# Nanobody replacements against an ECF sigma-24 subunit

The target was the RNA polymerase sigma-24 subunit, ECF subfamily, from Micromonosporaceae.

Target sequence: MSDRDAAFADYFAARSDAMRGTAYLLCGDWHRAEDLVQSAFVKLYLVWNRVSRHEVLDNYVRQILIRTFLDERRRGWWRRERVGGDNVEPAAPSDSPETRLVLLRALASVAPRQRAVLVLRYWEDLSIEDVAALLDCSPGTVKSQAARGLDTLRGLLATTHSGIEMGK

Starting nanobody, numbered sequentially: QVQLVESGGGLVQAGGSLRLSCVVSGSTFSRAFMGWYRQAPGKQRELVAAIFSRRFTNYVDSVKGRFTISKDNAKKTVYLQMNSLKPEDTADYFCNLLDVDDGVIDVWGQGTQVTVSS

Structure prediction before any mutation:
């Protein structure tokens, strides 16, 4: 195995699970999240020789993952509808399944670019400036998309949580 | 078709500065991974600096703190600001564009010579 291939394999082993978590929040479907991560790491391999430090690698993976997610939503949403049928979703993580399903459904209702902003800002804990750089937009655009995404999310969660809280 | 044109090379004394420019003709510049490479006589071409966005750059250790890569999306241009130049920086400098979003596009410029005299 070449030094390049060994270094890539080490990075993949170290970081792929975290990136699957991020992809799950974007896609809402574990099967689709796995496909997104695999596609992003294939693309990372093609650019691997331009990267020499680990802190830069995570941001490159995030950029590729988000761009791939947004491109798929732009180009192929009707294909996903045509495939239709059973999504065999893995069980939710072992923590609060009902709360996480509610959050996941709410995130899925947020527009894809706003959802990406929310995930990067609040799950990945990236600064507005880093998110703006990843999405190639202004910090003002990040702020406005986050605000609109949060408003949508809060509205959906308030309605859903009222129903769920009655069953507590 | 994507094409790259480098400029800004030349002869400079050690300690001096040069700014290389790489003008891109094509429609995918803002999403492309851009890099500067160099090749000294008898050596393999090596990465000098890469840029994926204005905040995400990568440098070979020998140029860190001396060279700065930057990207101007409006002009479709990538720059390499080279400060505190050393004779060992003497090489042909090549711009590379790599775009993996819509199929693989991997394009090289013709190069610009940088000569640093001692």
């Amino acid at each position: 195995m070449s030094d390049r291939d060994a270094a890539f394999a080490d990075y993949f082993a170290a970081r792929s699970d975290a990136m699957r978590g991020t992809a799950y929040l974007l896609c809402g479907d574990w099967h689709r999240a796995e496909d997104l991560v695999q596609s992003a790491f294939v693309k990372l391999y093609l650019v691997w020789n331009r990267v020499s430090r680990h802190e830069v690698l995570d941001n490159y993976v995030r950029q590729i993952l988000i761009r791939t997610f947004l491109d798929e939503r732009r180009r192929g949403w009707w294909r996903r509808e045509r495939v239709g049928g059973d999504n065999v979703e893995p069980a939710a993580p072992s923590d609060s399944p009902e709360t996480r399903l509610v959050l996941l459904r709410a995130l899925a209702s947020v527009a894809p670019r706003q959802r990406a902003v929310l995930v990067l800002r609040y799950w990945e804990d990236l600064s507005i400036e880093d998110v703006a750089a990843l999405l190639d937009c202004s910090p003002g655009t990040v702020k406005s998309q986050a605000a609109r995404g949060l408003d949508t999310l809060r509205g959906l969660l308030a309605t859903t949580h009222s129903g769920i809280e009655m069953g507590k | 078709q994507v094409q790259l044109v480098e400029s800004g090379g030349g002869l400079v004394q050690a300690g001096g500065s040069l700014r290389l420019s790489c003008v891109v003709s094509g429609s995918t510049f803002s999403r492309a991974f851009m890099g500067w490479y160099r090749q000294a006589p008898g050596k393999q071409r090596e990465l000098v600096a890469a840029i994926f966005s204005r905040r995400f750059t990568n440098y070979v250790d020998s140029v860190k703190g001396r060279f700065t890569i930057s990207k101007d999306n409006a002009k479709k241009t990538v720059y390499l600001q080279m400060n505190s130049l050393k004779p060992e920086d003497t090489a042909d400098y090549f711009c590379n564009l790599l775009d993996v979003d819509d199929g693989v596009i991997d394009v090289w410029g013709q190069g610009t010579q940088v000569t640093v005299s001692s």

All structures and outcomes were computed predictions, and none was confirmed by experiment.

## 1. Phe33Leu and Asn58Gln

Binder Phe33, in CDR1, rested on target Val47, while Asn58, in CDR2, hydrogen-bonded to the backbone of target Arg50. The replacements seemed to help predicted binding greatly, and both were kept. Leu33 met target Val51, and Gln58 bonded to the backbone of target Ser52 and Arg53. The longer amide may have reached this loop better, although neither replacement was isolated.

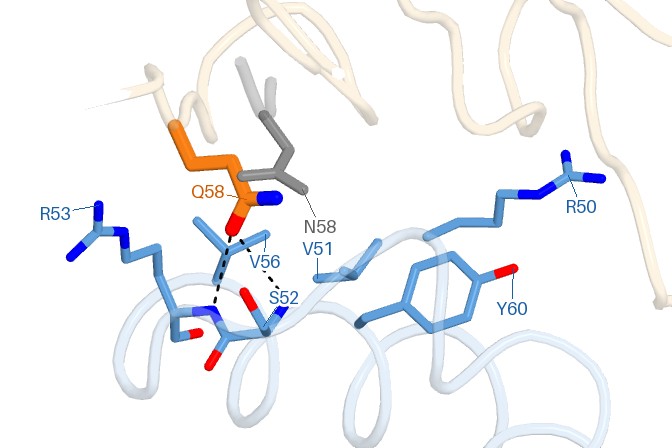
Asn58Gln is shown with the old side chain gray, the new one orange, and target residues, including Arg50 to Arg53, blue. Throughout, dashed lines are the polar contacts of just the one model drawn; the text goes by what most predictions agree on, which may be fewer bonds.

## 2. Asp101Ile and Val104Ile

In CDR3, Asp101 grazed target Lys43 and Arg67, and Val104 grazed target Leu46. The modelled complex was likely much looser than with the best design so far. Ile101 packed against target Ile64 and Arg67, and Ile104 against target Leu46. Added packing perhaps could not offset losing an acid beside basic residues.

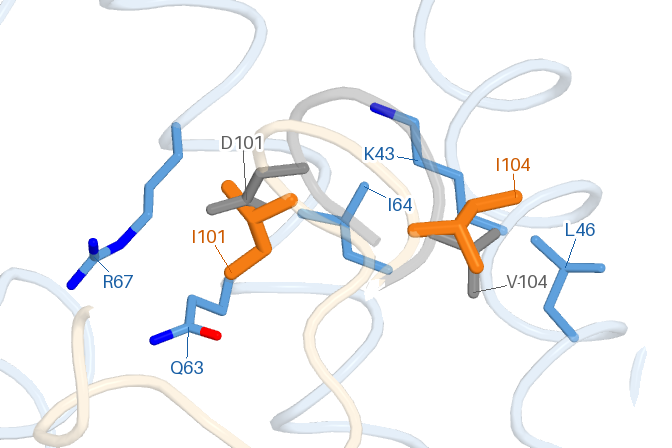
Asp101Ile and Val104Ile appear with target Lys43, Leu46, Ile64 and Arg67.

## 3. Arg31Phe and Val100Thr

CDR1 Arg31 lay against the like-charged target Arg67, and CDR3 Val100 contacted target Lys43 and Val47. The prediction was essentially no change in binding, and the mutant was not retained. Phe31 touched target Gln63, Arg67, Leu135 and Asp136, while Thr100 touched target Lys43 and Leu46. These contacts did not explain why removing a likely repulsion brought no gain.

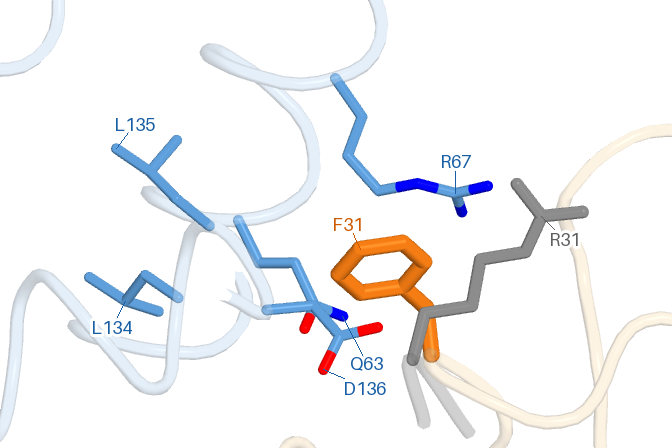
Arg31Phe appears with target Gln63, Arg67, Leu135 and Asp136.

## 4. Arg55Gly and Gln58Asn

CDR2 Arg55 formed a salt bridge with target Asp130, and Gln58 held the backbone of target Ser52 and Arg53. Predicted binding suffered greatly. The mutant could not be placed reliably, so loss of charge and shortening of the amide remained only plausible causes.

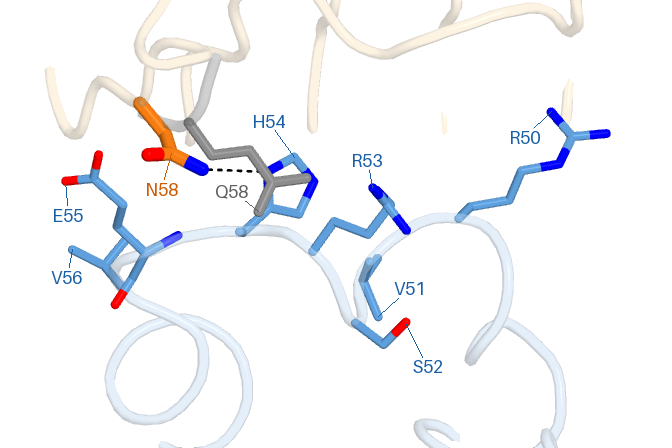
Gln58Asn is drawn with target Arg50 to Val56.

## 5. Phe52Leu and Val100Thr

CDR2 Phe52 contacted target Val56, Asn59, Tyr60 and Gln63, and Val100 lay against target Lys43 and Val47. The mutant was predicted to associate more readily and became the best design so far. Leu52 still touched target Asn59 and Tyr60, Thr100 hydrogen-bonded to that tyrosine, and the backbone of binder Thr57 bonded to target Arg53. Since Val100Thr had brought no gain alongside Arg31Phe, the smaller leucine may have mattered, alone or with threonine.

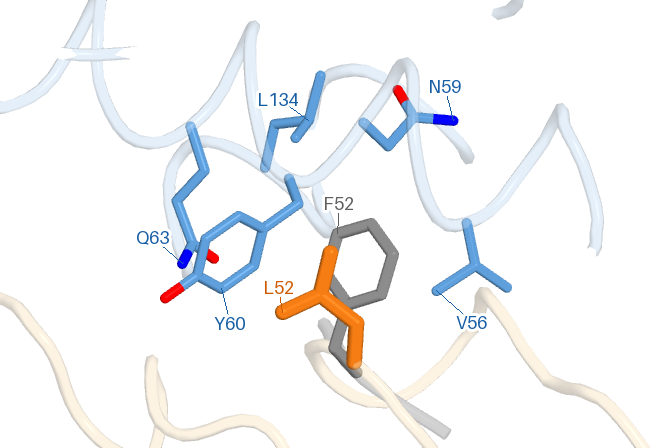
Phe52Leu appears with target Val56, Asn59, Tyr60 and Gln63.

## 6. Arg55Asn and Asp101Glu

Binder Arg55 and Asp101 formed salt bridges with target Asp130 and Arg67, respectively. The replacements seemed not to matter for predicted binding and were dropped. Asn55 hydrogen-bonded to target Asp130, and Glu101 preserved the bridge to target Arg67, suggesting that both partners remained adequately satisfied.

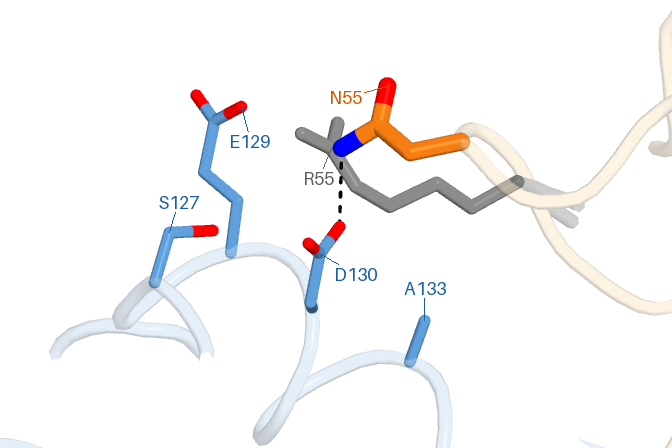
Arg55Asn is shown with target Glu129, Asp130 and Ala133.

## 7. Leu52Phe and Phe56Leu

Leu52 touched target Asn59 and Tyr60, while CDR2 Phe56 spanned target Glu55, Asn59, Asp130 and Leu134. The complex was predicted to be far looser than with the best design so far. Phe52 touched only target Tyr60, and Leu56 met target Val56, Asn59 and Gln63. Leucine apparently could not bridge two helices as the ring had.

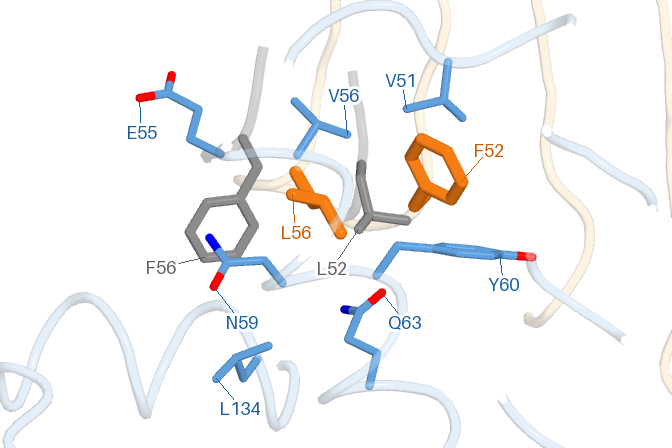
Leu52Phe and Phe56Leu appear with target Glu55, Asn59, Tyr60 and Leu134.

## 8. Arg31Tyr and Leu33Arg

Arg31 contacted target Gln63 and Arg67, and Leu33 sat on target Val47 and Val51. The computed result was a large loss of binding. Tyr31 kept both neighbours but lost a backbone hydrogen bond to target Gln63, while Arg33 bonded to the backbone of target Arg50. A charged side chain probably suited the two valines poorly.

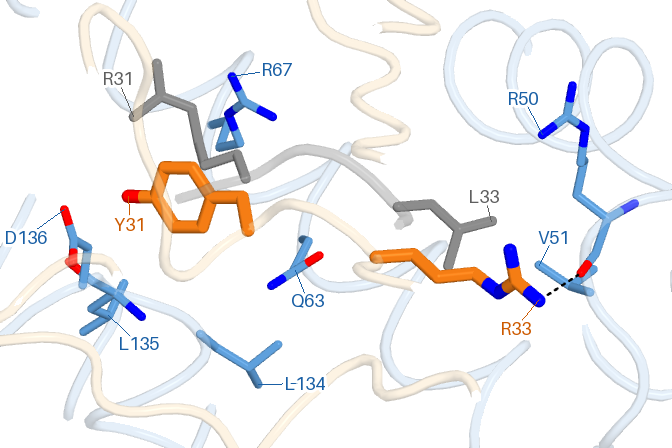
Arg31Tyr and Leu33Arg are drawn with target Arg50, Val51, Gln63 and Arg67.

## 9. Leu33Asp and Asp101Thr

Leu33 covered target Val47 and Val51, and Asp101 paired with target Arg67. Modelled binding suffered severely, and no dependable arrangement of the complex emerged. Placing a carboxylate on a nonpolar patch, removing a salt bridge, or both may have been responsible.

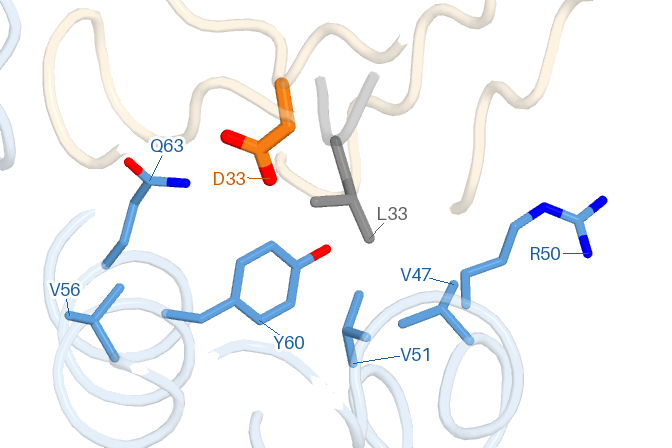
Leu33Asp appears with target Val47, Arg50, Val51 and Tyr60.

## 10. Arg31Thr and Ser53Ala

Arg31 remained close to target Arg67, while CDR2 Ser53 hydrogen-bonded to target Gln63 and touched target Ala133. The mutant was expected to associate more readily than the best design so far, and both replacements were carried forward. Thr31 kept the backbone bond to target Gln63 and the contact with target Arg67, and Ala53 still met target Ala133. Relief of repulsion by a compact residue, or a better nonpolar match at binder position 53, could explain the gain.

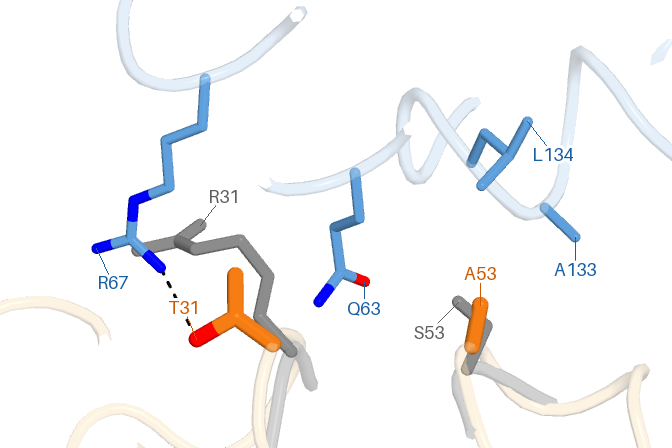
Arg31Thr and Ser53Ala are shown with target Gln63, Arg67 and Ala133.

## 11. Leu52Trp and Thr57Tyr

Leu52 lay against target Asn59 and Tyr60, and the backbone of CDR2 Thr57 bonded to target Arg53. The replacements seemed to hurt predicted binding badly. Trp52 hydrogen-bonded to target Gln63, but binder Thr31 lost its bond there, and Tyr57 only brushed target Val56. The two large rings may have displaced neighbouring contacts.

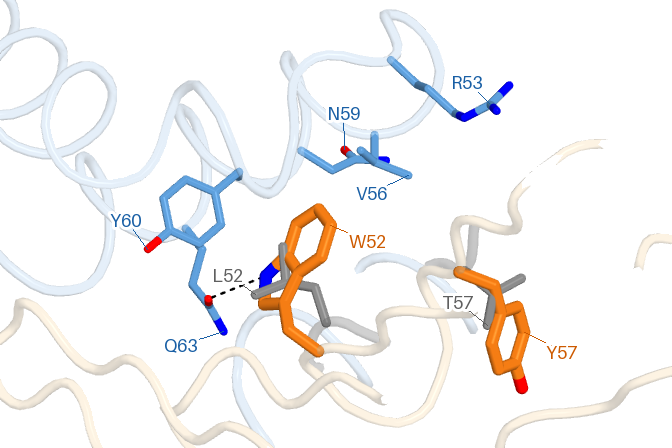
Leu52Trp and Thr57Tyr appear with target Arg53, Val56, Tyr60 and Gln63.

## 12. Thr57Met and Asp106Tyr

Thr57 held target Arg53 through a backbone bond, and CDR3 Asp106 formed a salt bridge with target Arg50. The computed complex was likely much looser than with the best design so far. Met57 scarcely reached target Val56, while Tyr106 hydrogen-bonded to target Arg50, which lost contact with binder Leu98. A neutral ring was probably a poor substitute for the acid, though the lost backbone bond could also have counted.

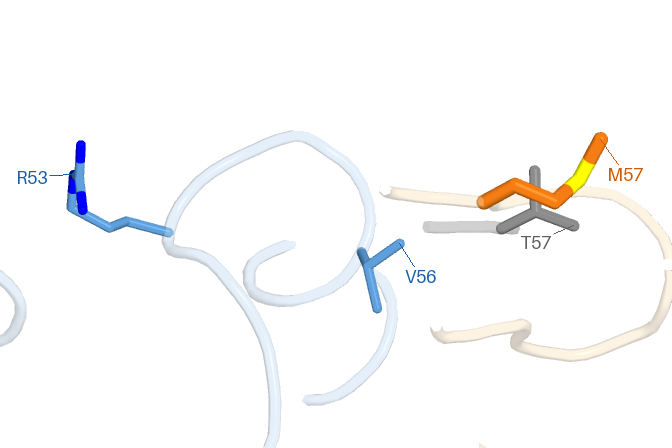
Thr57Met is drawn with target Arg53 and Val56.

## 13. Leu33Ile and Phe56Leu

Leu33 touched target Val51, and Phe56 lay among target Glu55, Asn59, Asp130 and Leu134. The prediction was a large loss of binding, with no trustworthy placement of the mutant. The result echoed the earlier mutant bearing Phe56Leu, although isoleucine's branching may also have fitted poorly.

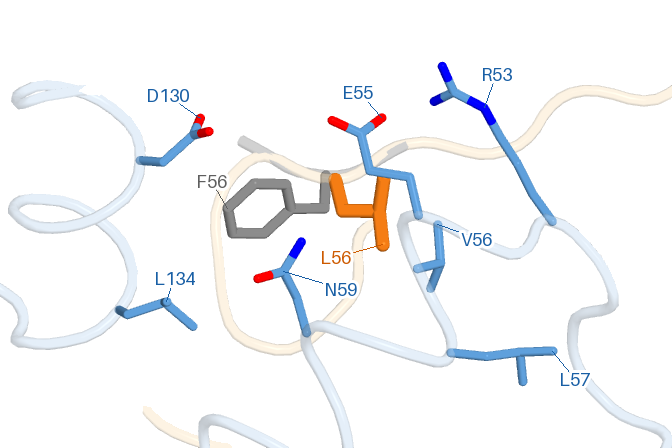
Phe56Leu, laid onto the earlier design's pose, appears with target Glu55, Asn59, Asp130 and Leu134.

## 14. Ala53Leu and Asp106Tyr

Ala53 rested on target Ala133, and Asp106 paired with target Arg50. Predicted binding suffered heavily. Leu53 added contacts with target Gln63 and Leu134, but binder Arg54 lost its links to target Asp136 and Cys137. Tyr106 turned to target Val47 and Asn49. Crowding in CDR2 and the missing CDR3 salt bridge were both plausible causes.

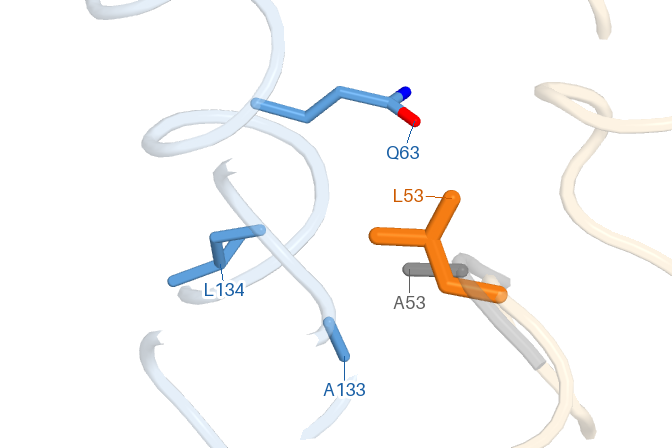
Ala53Leu is shown with target Gln63, Ala133 and Leu134.

## 15. Thr31Glu and Ala53Gly

Thr31 contacted target Gln63 and Arg67, and Ala53 touched target Ala133. The mutant was predicted to associate less readily than the best design so far. Glu31 gained a salt bridge with target Arg67, whereas Gly53 made no consistent contact. Losing the methyl group, or loosening the loop, may have outweighed the new charge pair.

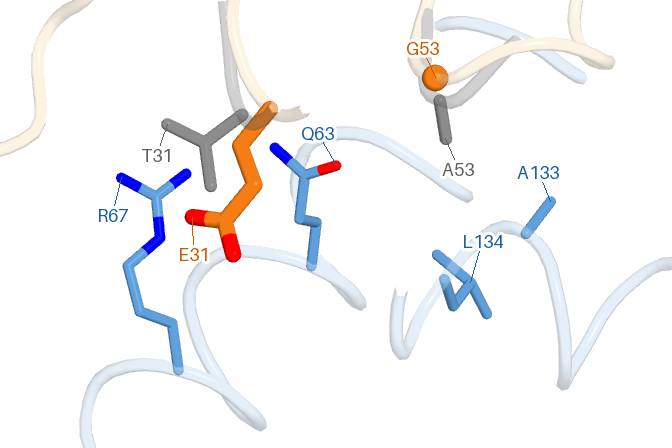
Thr31Glu and Ala53Gly appear with target Gln63, Arg67 and Ala133.

## 16. Phe56Leu and Thr100Ile

Phe56 bridged target Glu55 and Asn59 to target Asp130 and Leu134, while Thr100 touched target Lys43 and hydrogen-bonded to target Tyr60. The replacements seemed to hurt modelled binding greatly. Leu56 retained only target Asn59, and Ile100 packed against target Lys43, Tyr60 and Ile64 without the hydrogen bond. Loss of the ring was again a likely cause, though it was never tested alone.

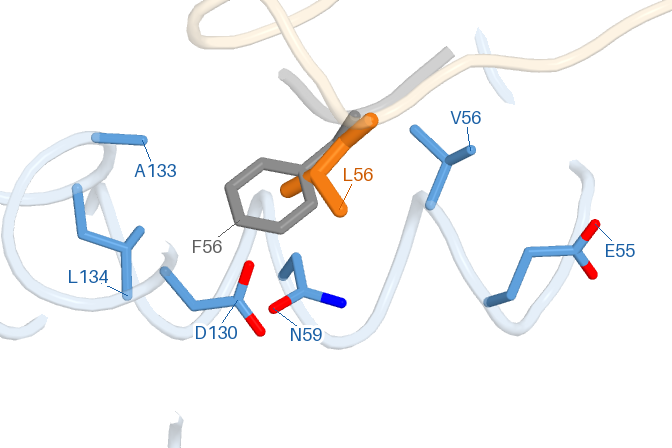
Phe56Leu is drawn with target Glu55, Asn59, Asp130 and Leu134.

## 17. Leu52Phe and Gln58Asp

Leu52 met target Asn59 and Tyr60, and Gln58 lay along target Val51 to Arg53. The complex was expected to be far looser than with the best design so far. Phe52 added contacts with target Val56 and Gln63, and Asp58 kept the loop hydrogen bonds. Binder Thr31 lost its bond to target Gln63, and binder Phe56 left target Glu55, hinting at crowding, but the contacts did not fully explain the loss.

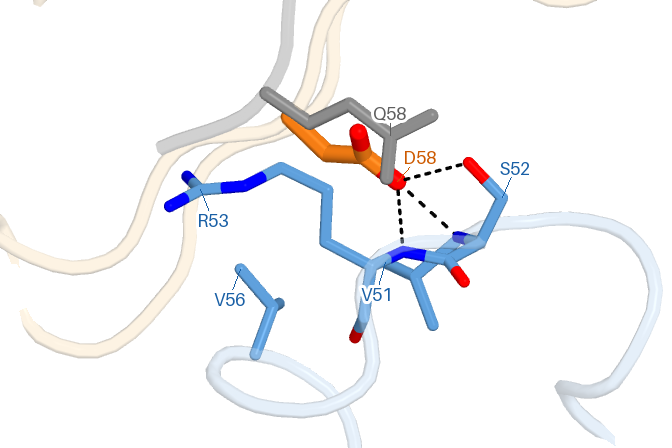
Gln58Asp appears with target Val51, Ser52 and Arg53.

## 18. Thr100Trp and Asp106Tyr

Thr100 hydrogen-bonded to target Tyr60, and Asp106 formed its salt bridge with target Arg50. The computed outcome was a large loss of binding. Trp100 spread across target Lys43, Tyr60, Gln63, Ile64 and Arg67, while Tyr106 merely grazed target Asn49. Both original polar links disappeared, and the added bulk may have disturbed binder Thr31, Arg54 and Phe56, which also lost contacts.

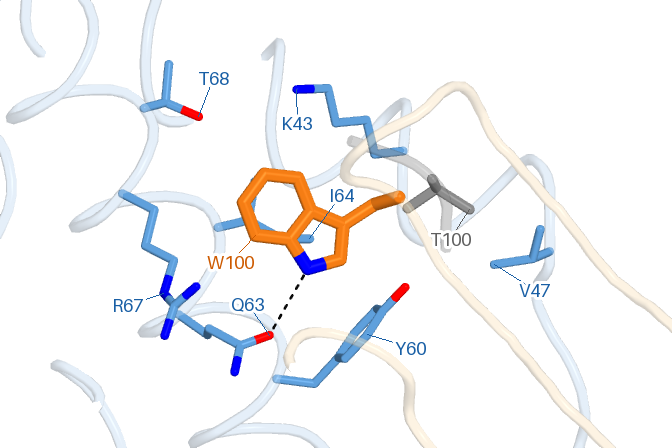
Thr100Trp is shown with target Lys43, Tyr60, Gln63, Ile64 and Arg67.

## Final design and the target's preferences

Mutant 10 was the best overall, with far better predicted binding than the start. It carried Arg31Thr, Phe33Leu, Phe52Leu, Ser53Ala, Asn58Gln and Val100Thr.

Final sequence: QVQLVESGGGLVQAGGSLRLSCVVSGSTFSTALMGWYRQAPGKQRELVAAILARRFTQYVDSVKGRFTISKDNAKKTVYLQMNSLKPEDTADYFCNLLDTDDGVIDVWGQGTQVTVSS

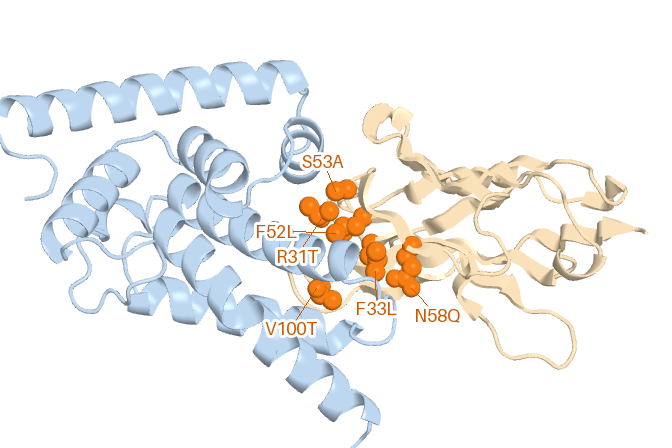
The final complex shows the target in pale blue, the binder in pale orange, and side chains differing from the start as orange spheres.

Because replacements came in pairs, preferences at single positions remained inferences. The predictions favored an interface centred on CDR2: an aromatic Phe56 between two target helices, a medium-sized Leu52 against target Asn59 and Tyr60, a small Ala53 on target Ala133, and the long amide of Gln58 along target Ser52 and Arg53. Binder Arg54 and Arg55 paired with target Asp136 and Asp130, although asparagine was tolerated at binder position 55.

In CDR1, the predictions favored a compact, neutral Thr31 near target Arg67 and a nonpolar Leu33 on target Val51. In CDR3, they favored Thr100 bonded to target Tyr60, with acids at binder positions 101 and 106 facing target Arg67 and Arg50.

They disfavored mutants that put a charge at binder position 33, shortened 56 or 58, placed glycine at 53 or 55, removed either of those acids, or added bulk at 52, 53, 57 or 100. Larger side chains often touched more of the target while established polar links were lost and predicted binding fell.